User: How does a nanobody hold on to a surface where charged side chains sit beside aromatic and aliphatic ones? It has to cover the greasy parts without leaving buried polar groups unpaired. The target is a bacterial CYTH domain-containing protein.

Target sequence: MSNIEYEAKIYDVIPADIVAKLARLGAKEIGSYNFRRYVFDTIPATPNRWVRLRSDGQHATLTVKEITAEAIDGTHEWEVEVSDLETTLEILAKIGIKPRGYQENKRQEYNLGGVQVVIDYWPKLKPYIEIEGNSAKEVINTAKLLGYAEDDLTTKNTTELYQDIGIDIEKMLELTFNSVVEDRMFT

Starting nanobody: DVQLVESGGGLVQPGGSLRLSCAASGFTFSSYYMGWFRQAPGKEREFIGSIHPKGFFIFYAVSEKGRFTISRDNSKNTLYLQMNSLRPEDTAVYYCAAAKGPSVSSVEYWGQGTLVTVSS

The two are predicted to dock like this:
């Protein structure tokens, strides 16, 4: 089974305008979420691959994410739902996998004709949308429906967006809306 | 009433060591992240590190280059900070904190602080 995600972002949007456009296009509102997550390196650590344990308060997931190319189809994900975030964190710690950081973000999620469109909020970043579909063409066409050109799209991940503003989130202990704390490796 | 009481501060020579303690009462210690912060004169409060409620991992901030070690003893409701190879720039008031999560924004309780002075 393929784990390739077809996705791209449009950085620095006005969320109210996007919500209005989605409503006019008949998009289904799926939900609004306050995410919190622990992030981990793999063993061995690989710059374009990491582990995420994330909760929205009701559901938690354990994910490996891997970036293989700077293209819409260059992101791979392996994800399972877990019944208890804290117990999963403890299991990982007991087998030697300890978190390097803790992060928050907010998300408003929509479905537009089978295409996922989200508005993401991250500390210190401007709001952006992310479009995830079944093909690169579908992602591009959806961006056009929202009033954006293909060259407004970026395949940068969130880490790369932070790098553009001078923040290395791989060195951050804490990335939350009230603070940003620089990381130090566990001994 | 919730109390976090730091102790073990004092005057120490550069290169010396100190062990700070934080005695906790009035809450379920083992359900909280516990952390250390410091505030040097004229500076903003600086995060040092925090430890998972059950001690499974520790987040450390930068700059002490592995000189500081955080630990906890849940049977004694006590948090510790072992400081080695102390430098004059480590002079500060050191604070214990209790939080529901790993975030600074999750801090619910603060101690009153203990002064550490590193001077020749």
């Amino acid at each position: 089974m393929s784990n390739i995600e077809y996705e791209a972002k449009i950085y620095d949007v006005i969320p109210a305008d996007i919500v209005a456009k989605l409503a006019r296009l008949g998009a289904k509102e799926i939900g609004s979420y306050n995410f919190r997550r622990y992030v981990f390196d793999t063993i061995p650590a690989t710059p374009n691959r990491w582990v995420r344990l994330r909760s929205d308060g009701q559901h938690a997931t354990l994910t490996v994410k891997e970036i293989t190319a700077e293209a819409i189809d260059g992101t791979h994900e392996w994800e399972v739902e877990v019944s208890d975030l804290e117990t999963t964190l403890e299991i990982l710690a007991k087998i030697g996998i300890k978190p390097r950081g803790y992060q928050e973000n907010k998300r408003q999620e929509y479905n537009l004709g089978g295409v996922q469109v989200v508005i993401d909020y991250w500390p210190k970043l401007k709001p952006y949308i992310e479009i995830e579909g079944n093909s690169a063409k579908e992602v591009i066409n959806t961006a056009k429906l929202l009033g954006y050109a293909e060259d407004d799209l970026t395949t940068k991940n969130t880490t790369e967006l932070y790098q553009d503003i001078g923040i290395d989130i791989e060195k951050m202990l804490e990335l939350t809306f009230n603070s940003v704390v620089e990381d130090r490796m566990f001994t | 009433d919730v109390q976090l009481v730091e102790s073990g501060g004092g005057l120490v020579q550069p290169g010396g060591s100190l062990r700070l303690s934080c005695a906790a009462s009035g809450f379920t210690f083992s359900s909280y992240y516990m952390g250390w912060f410091r505030q040097a004169p004229g500076k903003e409060r600086e995060f040092i590190g925090s430890i998972h409620p059950k001690g499974f991992f520790i987040f450390y901030a930068v700059s002490e280059k592995g000189r500081f070690t955080i630990s906890r003893d849940n049977s004694k409701n006590t948090l510790y900070l072992q400081m080695n190879s102390l430098r004059p720039e480590d002079t500060a008031v050191y604070y214990c904190a209790a939080a529901k999560g790993p975030s600074v924004s999750s801090v619910e309780y603060w101690g009153q602080g203990t002064l550490v002075t590193v001077s020749s």

Expert: Replacements can probe that balance. Every structure and change in binding described here is predicted, not measured.

User: The first mutant is K54G/F56A/I58T, in CDR2. Binder K54 forms a salt bridge with target E90, F56 lies against helical E90, A93 and K94, and I58 grazes F186. Is it predicted to bind less well than the start?

Expert: No, it is predicted to bind far better and becomes the incumbent. G54 loses the salt bridge and A56 keeps only target E90, but T58 hydrogen-bonds to target T187, including backbone to backbone. Binder Y33 gains target E86 and F47 gains R184, while F59 leaves P99. The new bonds may outweigh the lost packing, though no replacement is isolated here.

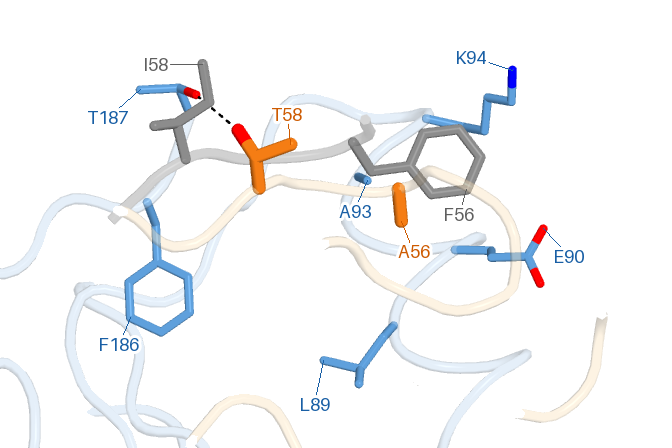
F56A/I58T near target E90, A93, K94, F186 and T187, with old side chains gray, new ones orange and target residues blue. Here and below, any dashes link polar atoms that lie close in one sampled model; the text follows the consensus of the predictions, so the two can differ.

User: In the incumbent, G54 skims target E90, T58 bonds to T187, and CDR3's S105 bonds to E104 and touches N178. Is predicted binding preserved in G54R/T58I/S105R?

Expert: No, it is greatly reduced in the model. R54 makes a salt bridge with target E90 and R105 meets N178 and S179, but the bonds to T187 and E104 disappear, along with some packing elsewhere. The new charge pair apparently cannot compensate.

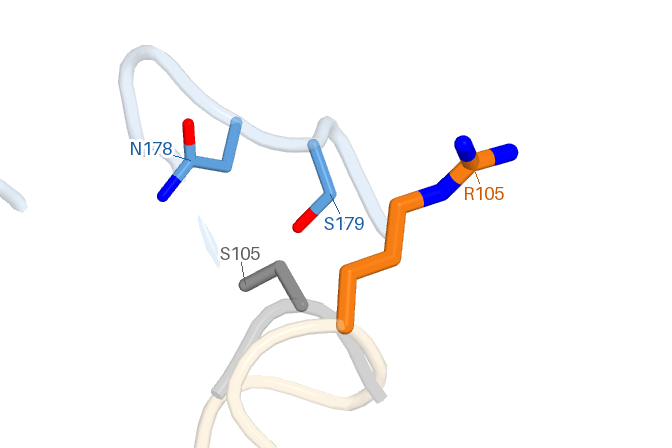
S105R beside target N178 and S179, with the old binder laid onto the new pose.

User: Does G54A/P102D tighten or loosen the modelled complex? Binder G54 hardly reaches target E90, while P102 in CDR3 rests on Y38 and Y102.

Expert: It loosens it sharply, and no reliable pose emerges. Aspartate is costly to strip of water and probably suits those rings poorly, though G54A may contribute.

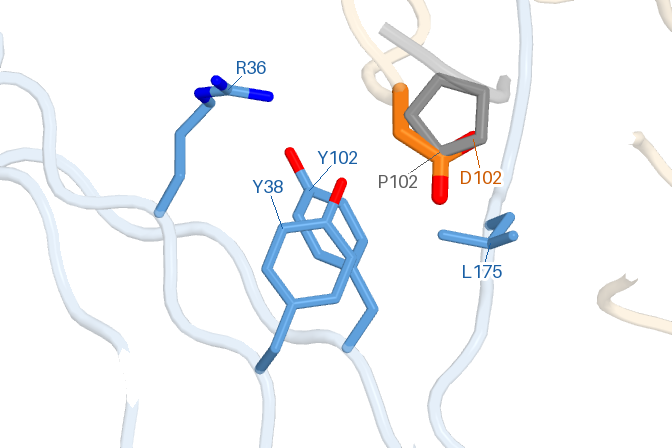
P102D among target R36, Y38, Y102 and L175.

User: Could Y33F/F57L/F59Y cost the binder some grip? Y33 in CDR1 hydrogen-bonds to target Y38 and E86. F57 contacts target Y38, L89, P99 and F186, and F59 contacts E174, R184 and F186.

Expert: Yes, the predicted grip is far looser, with the placement uncertain. Losing the Y33 hydroxyl, losing the F57 ring or adding a hydroxyl at 59 could each be responsible.

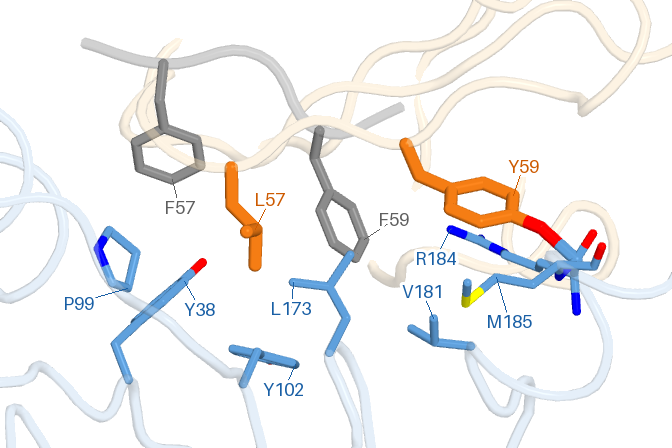
F59Y and F57L near target Y38, P99, Y102, L173 and R184.

User: Is P102V, on its own against target Y38 and Y102, likely to hurt the interaction?

Expert: Yes, it is expected to hurt badly. Valine still touches both tyrosines, but binder H52, F57 and F59 each lose some packing. Proline's rigidity may help seat the whole binder.

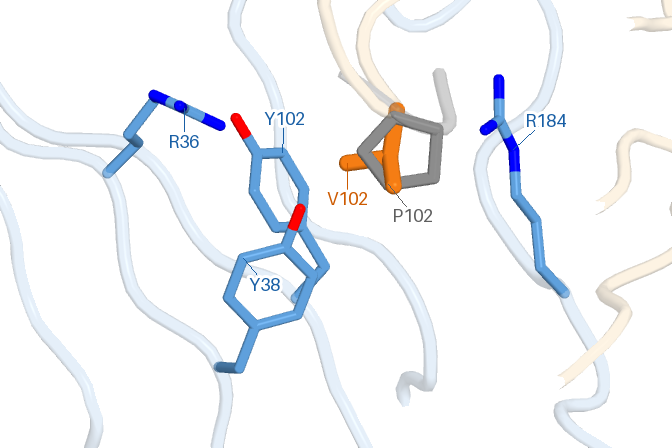
P102V with target R36, Y38, Y102 and R184.

User: Binder K100 in CDR3 makes a backbone hydrogen bond to target R36. Does the K100V mutant bind less well than the incumbent in the prediction?

Expert: Yes, far less well, and the model finds no dependable arrangement. A backbone bond doesn't explain a need for lysine; perhaps branched valine alters the loop's shape.

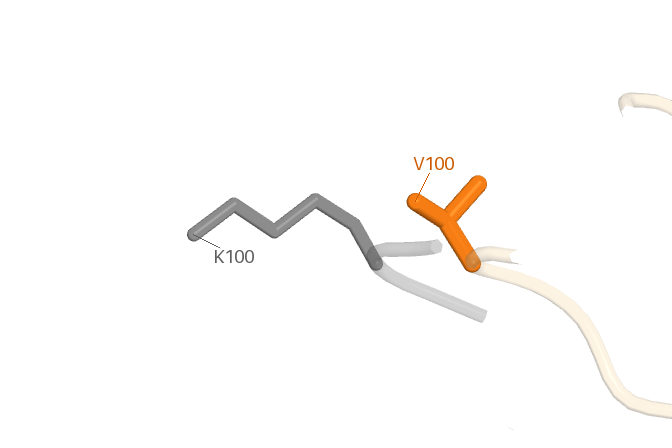
K100V, with no target residue close enough to draw.

User: K100L/S105R/S106K changes that lysine, the serine bonded to target E104, and a serine with no steady partner. Is modelled binding preserved?

Expert: No, it is predicted to fall steeply. Without a trustworthy structure, a reshaped loop and crowding at 105 remain guesses.

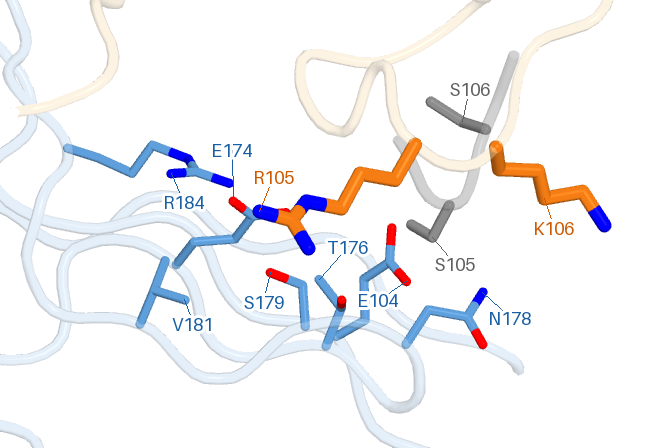
S105R and S106K laid onto the earlier pose, near target E104, E174, N178 and S179.

User: Does F57T/G101W/S105I tighten or loosen the computed complex? Binder F57 covers the patch around target L89 and P99, binder G101 brushes R36 and Y102, and S105 bonds to E104.

Expert: It loosens it greatly, leaving the pose unresolved. Threonine probably cannot fill the ring's space and isoleucine has no hydroxyl, while tryptophan's effect cannot be separated from theirs.

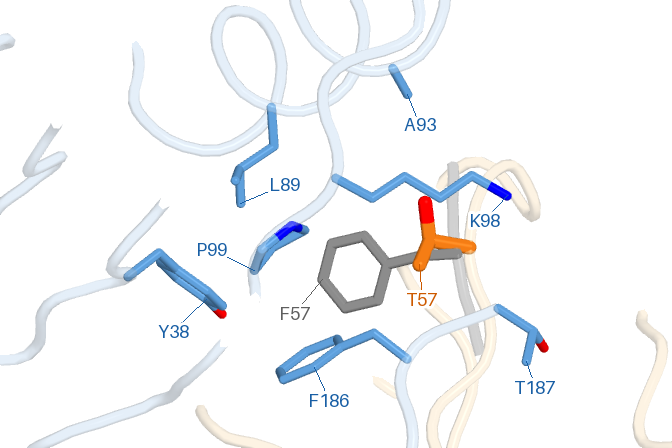
F57T laid onto the earlier pose, near target Y38, L89, P99 and F186.

User: Binder H52 hydrogen-bonds to target E86 and leans on L89 and E90, while S103 bonds to E174 and touches Y102. Could H52R/S103L weaken the grip?

Expert: Yes, the predicted grip loosens severely, and the new contacts are uncertain. Leucine cannot keep serine's side-chain bond, and arginine may be too long for histidine's place.

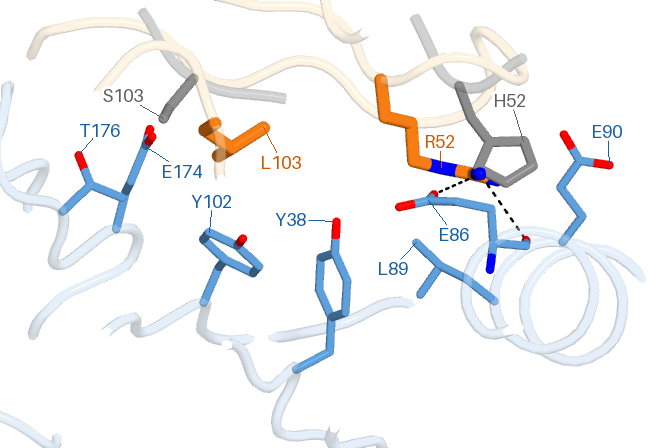
H52R/S103L near target E86, L89, E90, Y102 and E174.

User: Is Y33L/T58M/S105H likely to hurt? Y33 bonds to target Y38 and E86, T58 to T187, and S105 to E104.

Expert: Yes, the expected damage is large, and no convincing complex forms in the model. Each replacement removes a hydroxyl, so lost hydrogen bonds are a plausible cause.

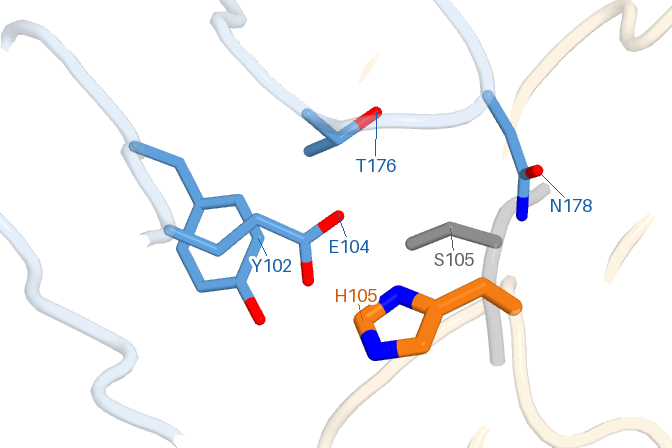
S105H beside target Y102, E104, T176 and N178.

User: Binder F59 sits against target E174, R184 and F186. Does the F59W mutant bind less well than the incumbent?

Expert: Yes, it is predicted to bind far less well. W59 keeps target R184 and F186 and trades E174 for L173. That modest change doesn't explain the drop, though the larger ring may fit awkwardly in this pose.

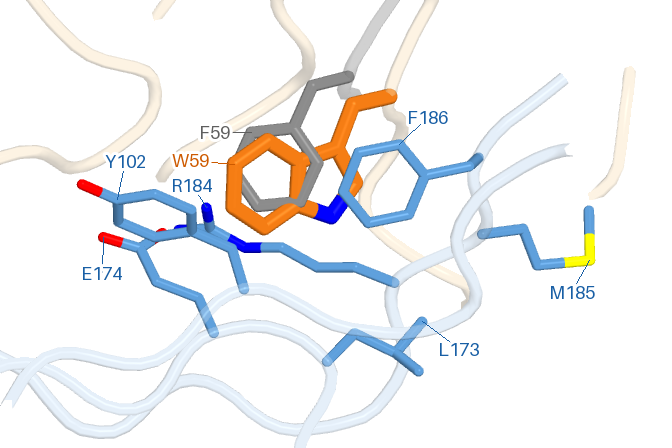
F59W among target L173, E174, R184 and F186.

User: Is binding preserved in K100P/G101P? Binder K100 has its backbone bond to target R36, and its neighbour lightly touches R36 and Y102.

Expert: No, predicted binding is much reduced, with no settled pose. Consecutive prolines restrict the backbone and could distort CDR3.

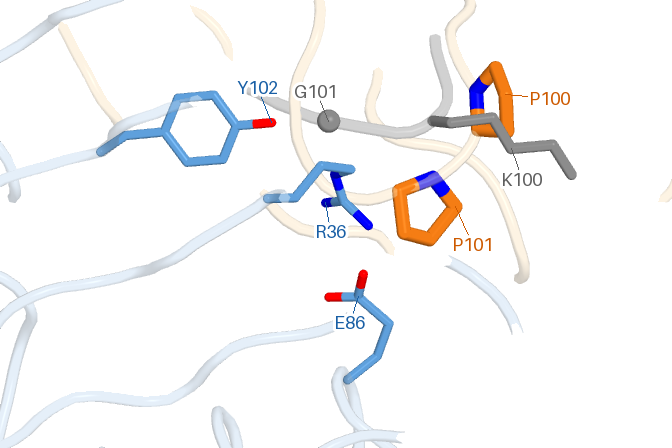
K100P/G101P laid onto the earlier pose, near target R36, E86 and Y102.

User: G54K restores the starting lysine where glycine just reaches target E90. Does the modelled complex tighten or loosen?

Expert: Neither; it is about the same, and the incumbent stays. K54 rests against target E90 without a salt bridge. This suggests that the first mutant's gain comes from F56A, I58T or both.

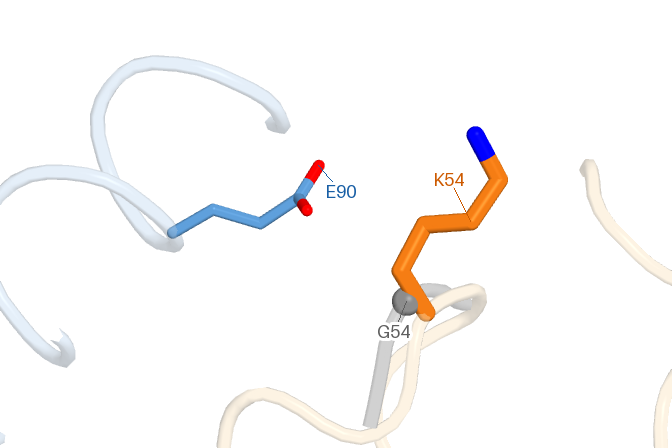
G54K beside target E90.

User: Could A99S/K100L/S105R cost some grip? Binder A99 has no stable contact, while K100 and S105 bond to target R36 and E104 respectively.

Expert: Yes, the computed grip is far weaker, and the binder cannot be placed reliably. K100L/S105R also appears in an earlier losing mutant, which casts suspicion on the pair without singling out either.

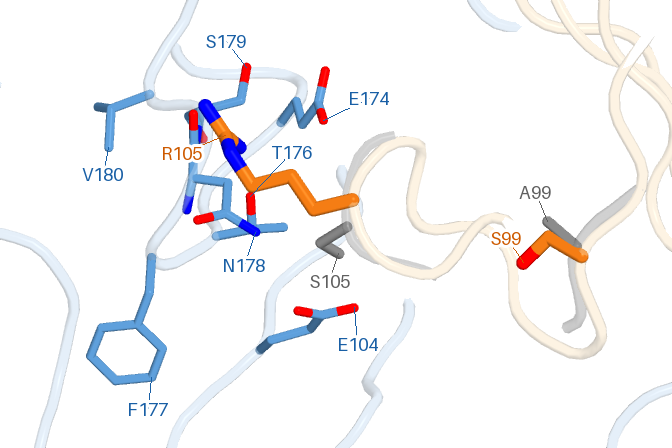
S105R and A99S laid onto the earlier pose, near target E104, E174, N178 and S179.

User: Is A56L/F59W likely to hurt the interaction? Binder A56 touches only target E90, and F59 lies on E174, R184 and F186.

Expert: No, it is predicted to help, and this mutant becomes the incumbent. The pose shifts. L56 spans target E90, A93 and K94, while W59 hydrogen-bonds to the backbone of target P99 and packs against target Y38, P99, G101, Y102, L173 and F186. Binder V104 gains a backbone bond to target E174, Y60 meets T187, F47 moves from R184 to V181, and Y33 loses E86.

Since F59W alone fares badly, leucine's reach along the helix probably favors a pose where the indole can use both its broad face and its NH donor.

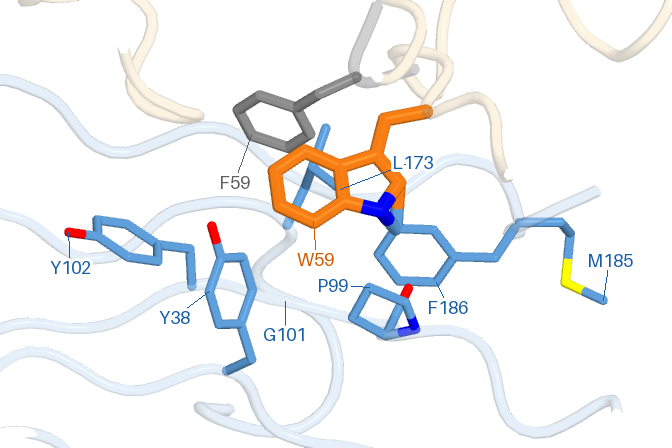
F59W among target Y38, P99, G101, Y102, L173 and F186.

User: Binder Y33 now bonds to target Y38, and F57 contacts L89, K98 and P99. Does Y33L/F57Y bind less well than this incumbent?

Expert: Yes, predicted binding is far weaker, with no clear geometry. Leucine cannot keep the bond to target Y38, and a hydroxyl at 57 may be unwelcome in largely nonpolar packing.

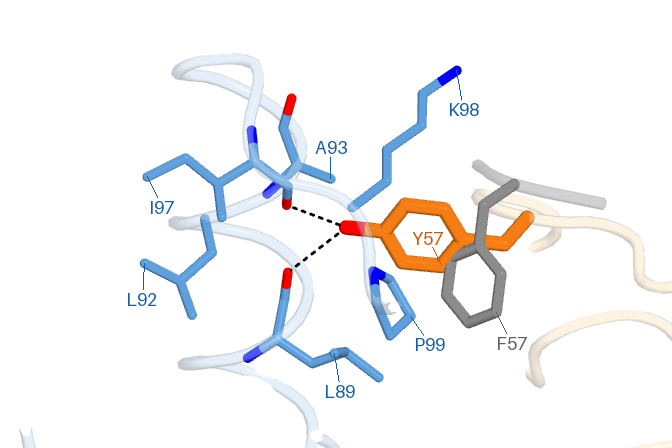
F57Y near target L89, L92, I97, K98 and P99.

User: Is binding preserved in L56K/W59D/S105W? Binder L56 lies along the target helix, W59 fills the site around P99, and S105 only skirts E174, N178 and S179.

Expert: No, it drops heavily in the prediction, and no credible pose remains. Putting charges in place of both hydrophobic side chains probably sacrifices their packing, and bulk at 105 may add to the cost.

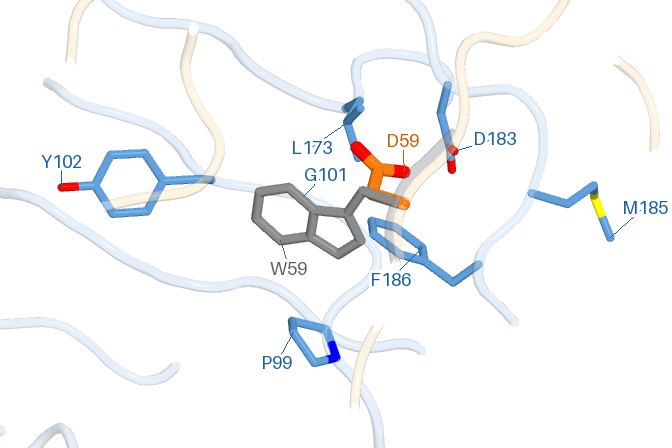
W59D laid onto the earlier pose, near target P99, G101, Y102 and L173.

User: Binder G101 has no lasting target contact in the incumbent. Does G101I tighten or loosen the modelled complex?

Expert: It tightens the modelled complex and is carried forward. I101 packs against target Y102 and binder S105 gains a hydrogen bond to S179, although W59 loses target Y38 and Y60 loses T187. Isoleucine likely covers aromatic surface that glycine leaves open. The earlier losing mutants with tryptophan or proline here carry other replacements too, so they don't show that glycine is required.

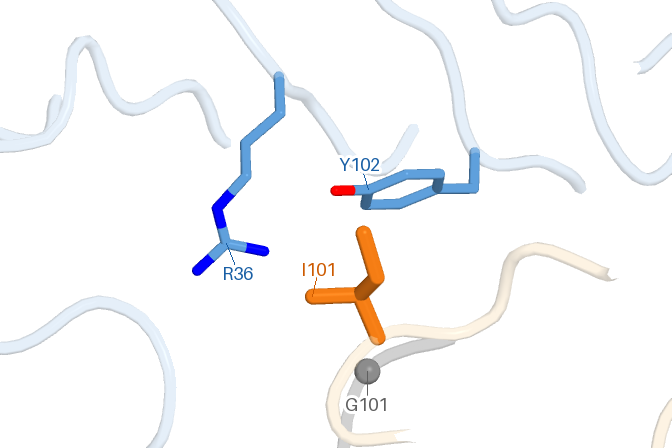
G101I beside target R36 and Y102.

User: Which design ranks highest overall?

Expert: The last incumbent, which differs from the start by K54G/F56L/I58T/F59W/G101I. It is predicted to bind far better than the start, with a confidently modelled interface.

Final sequence: DVQLVESGGGLVQPGGSLRLSCAASGFTFSSYYMGWFRQAPGKEREFIGSIHPGGLFTWYAVSEKGRFTISRDNSKNTLYLQMNSLRPEDTAVYYCAAAKIPSVSSVEYWGQGTLVTVSS

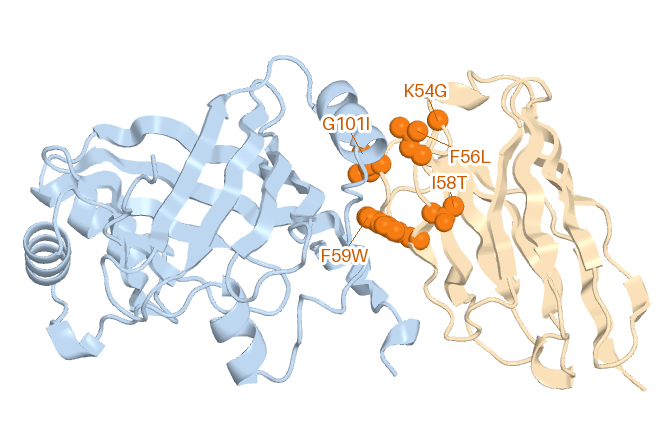
The final complex, with the target pale blue, the binder pale orange and side chains that differ from the start as orange spheres.

User: What does this target want from a binder?

Expert: The predictions favor hydrophobic packing from CDR2 and CDR3, supported by hydrogen bonds. In CDR2, that means leucine at 56 along target E90, A93 and K94, phenylalanine at 57 against L89, K98 and P99, and tryptophan at 59 bonded to the P99 backbone. The tryptophan is favored with L56 but not with A56. Position 54 accepts glycine or lysine, and T58 belongs to an improving set, though it has no steady contact in the final model.

In CDR3, they favor isoleucine at 101 and proline at 102 against target Y102, with the proline also on Y38. The polar links run from binder Y33 to target Y38, from S103 and the V104 backbone to E174, and from S105 to S179.

They disfavor valine at binder positions 100 and 102, each tested alone. Combined replacements also argue, less directly, against removing the hydroxyls at 33, 103 and 105, shrinking F57, or putting charges at 56, 59 and 102.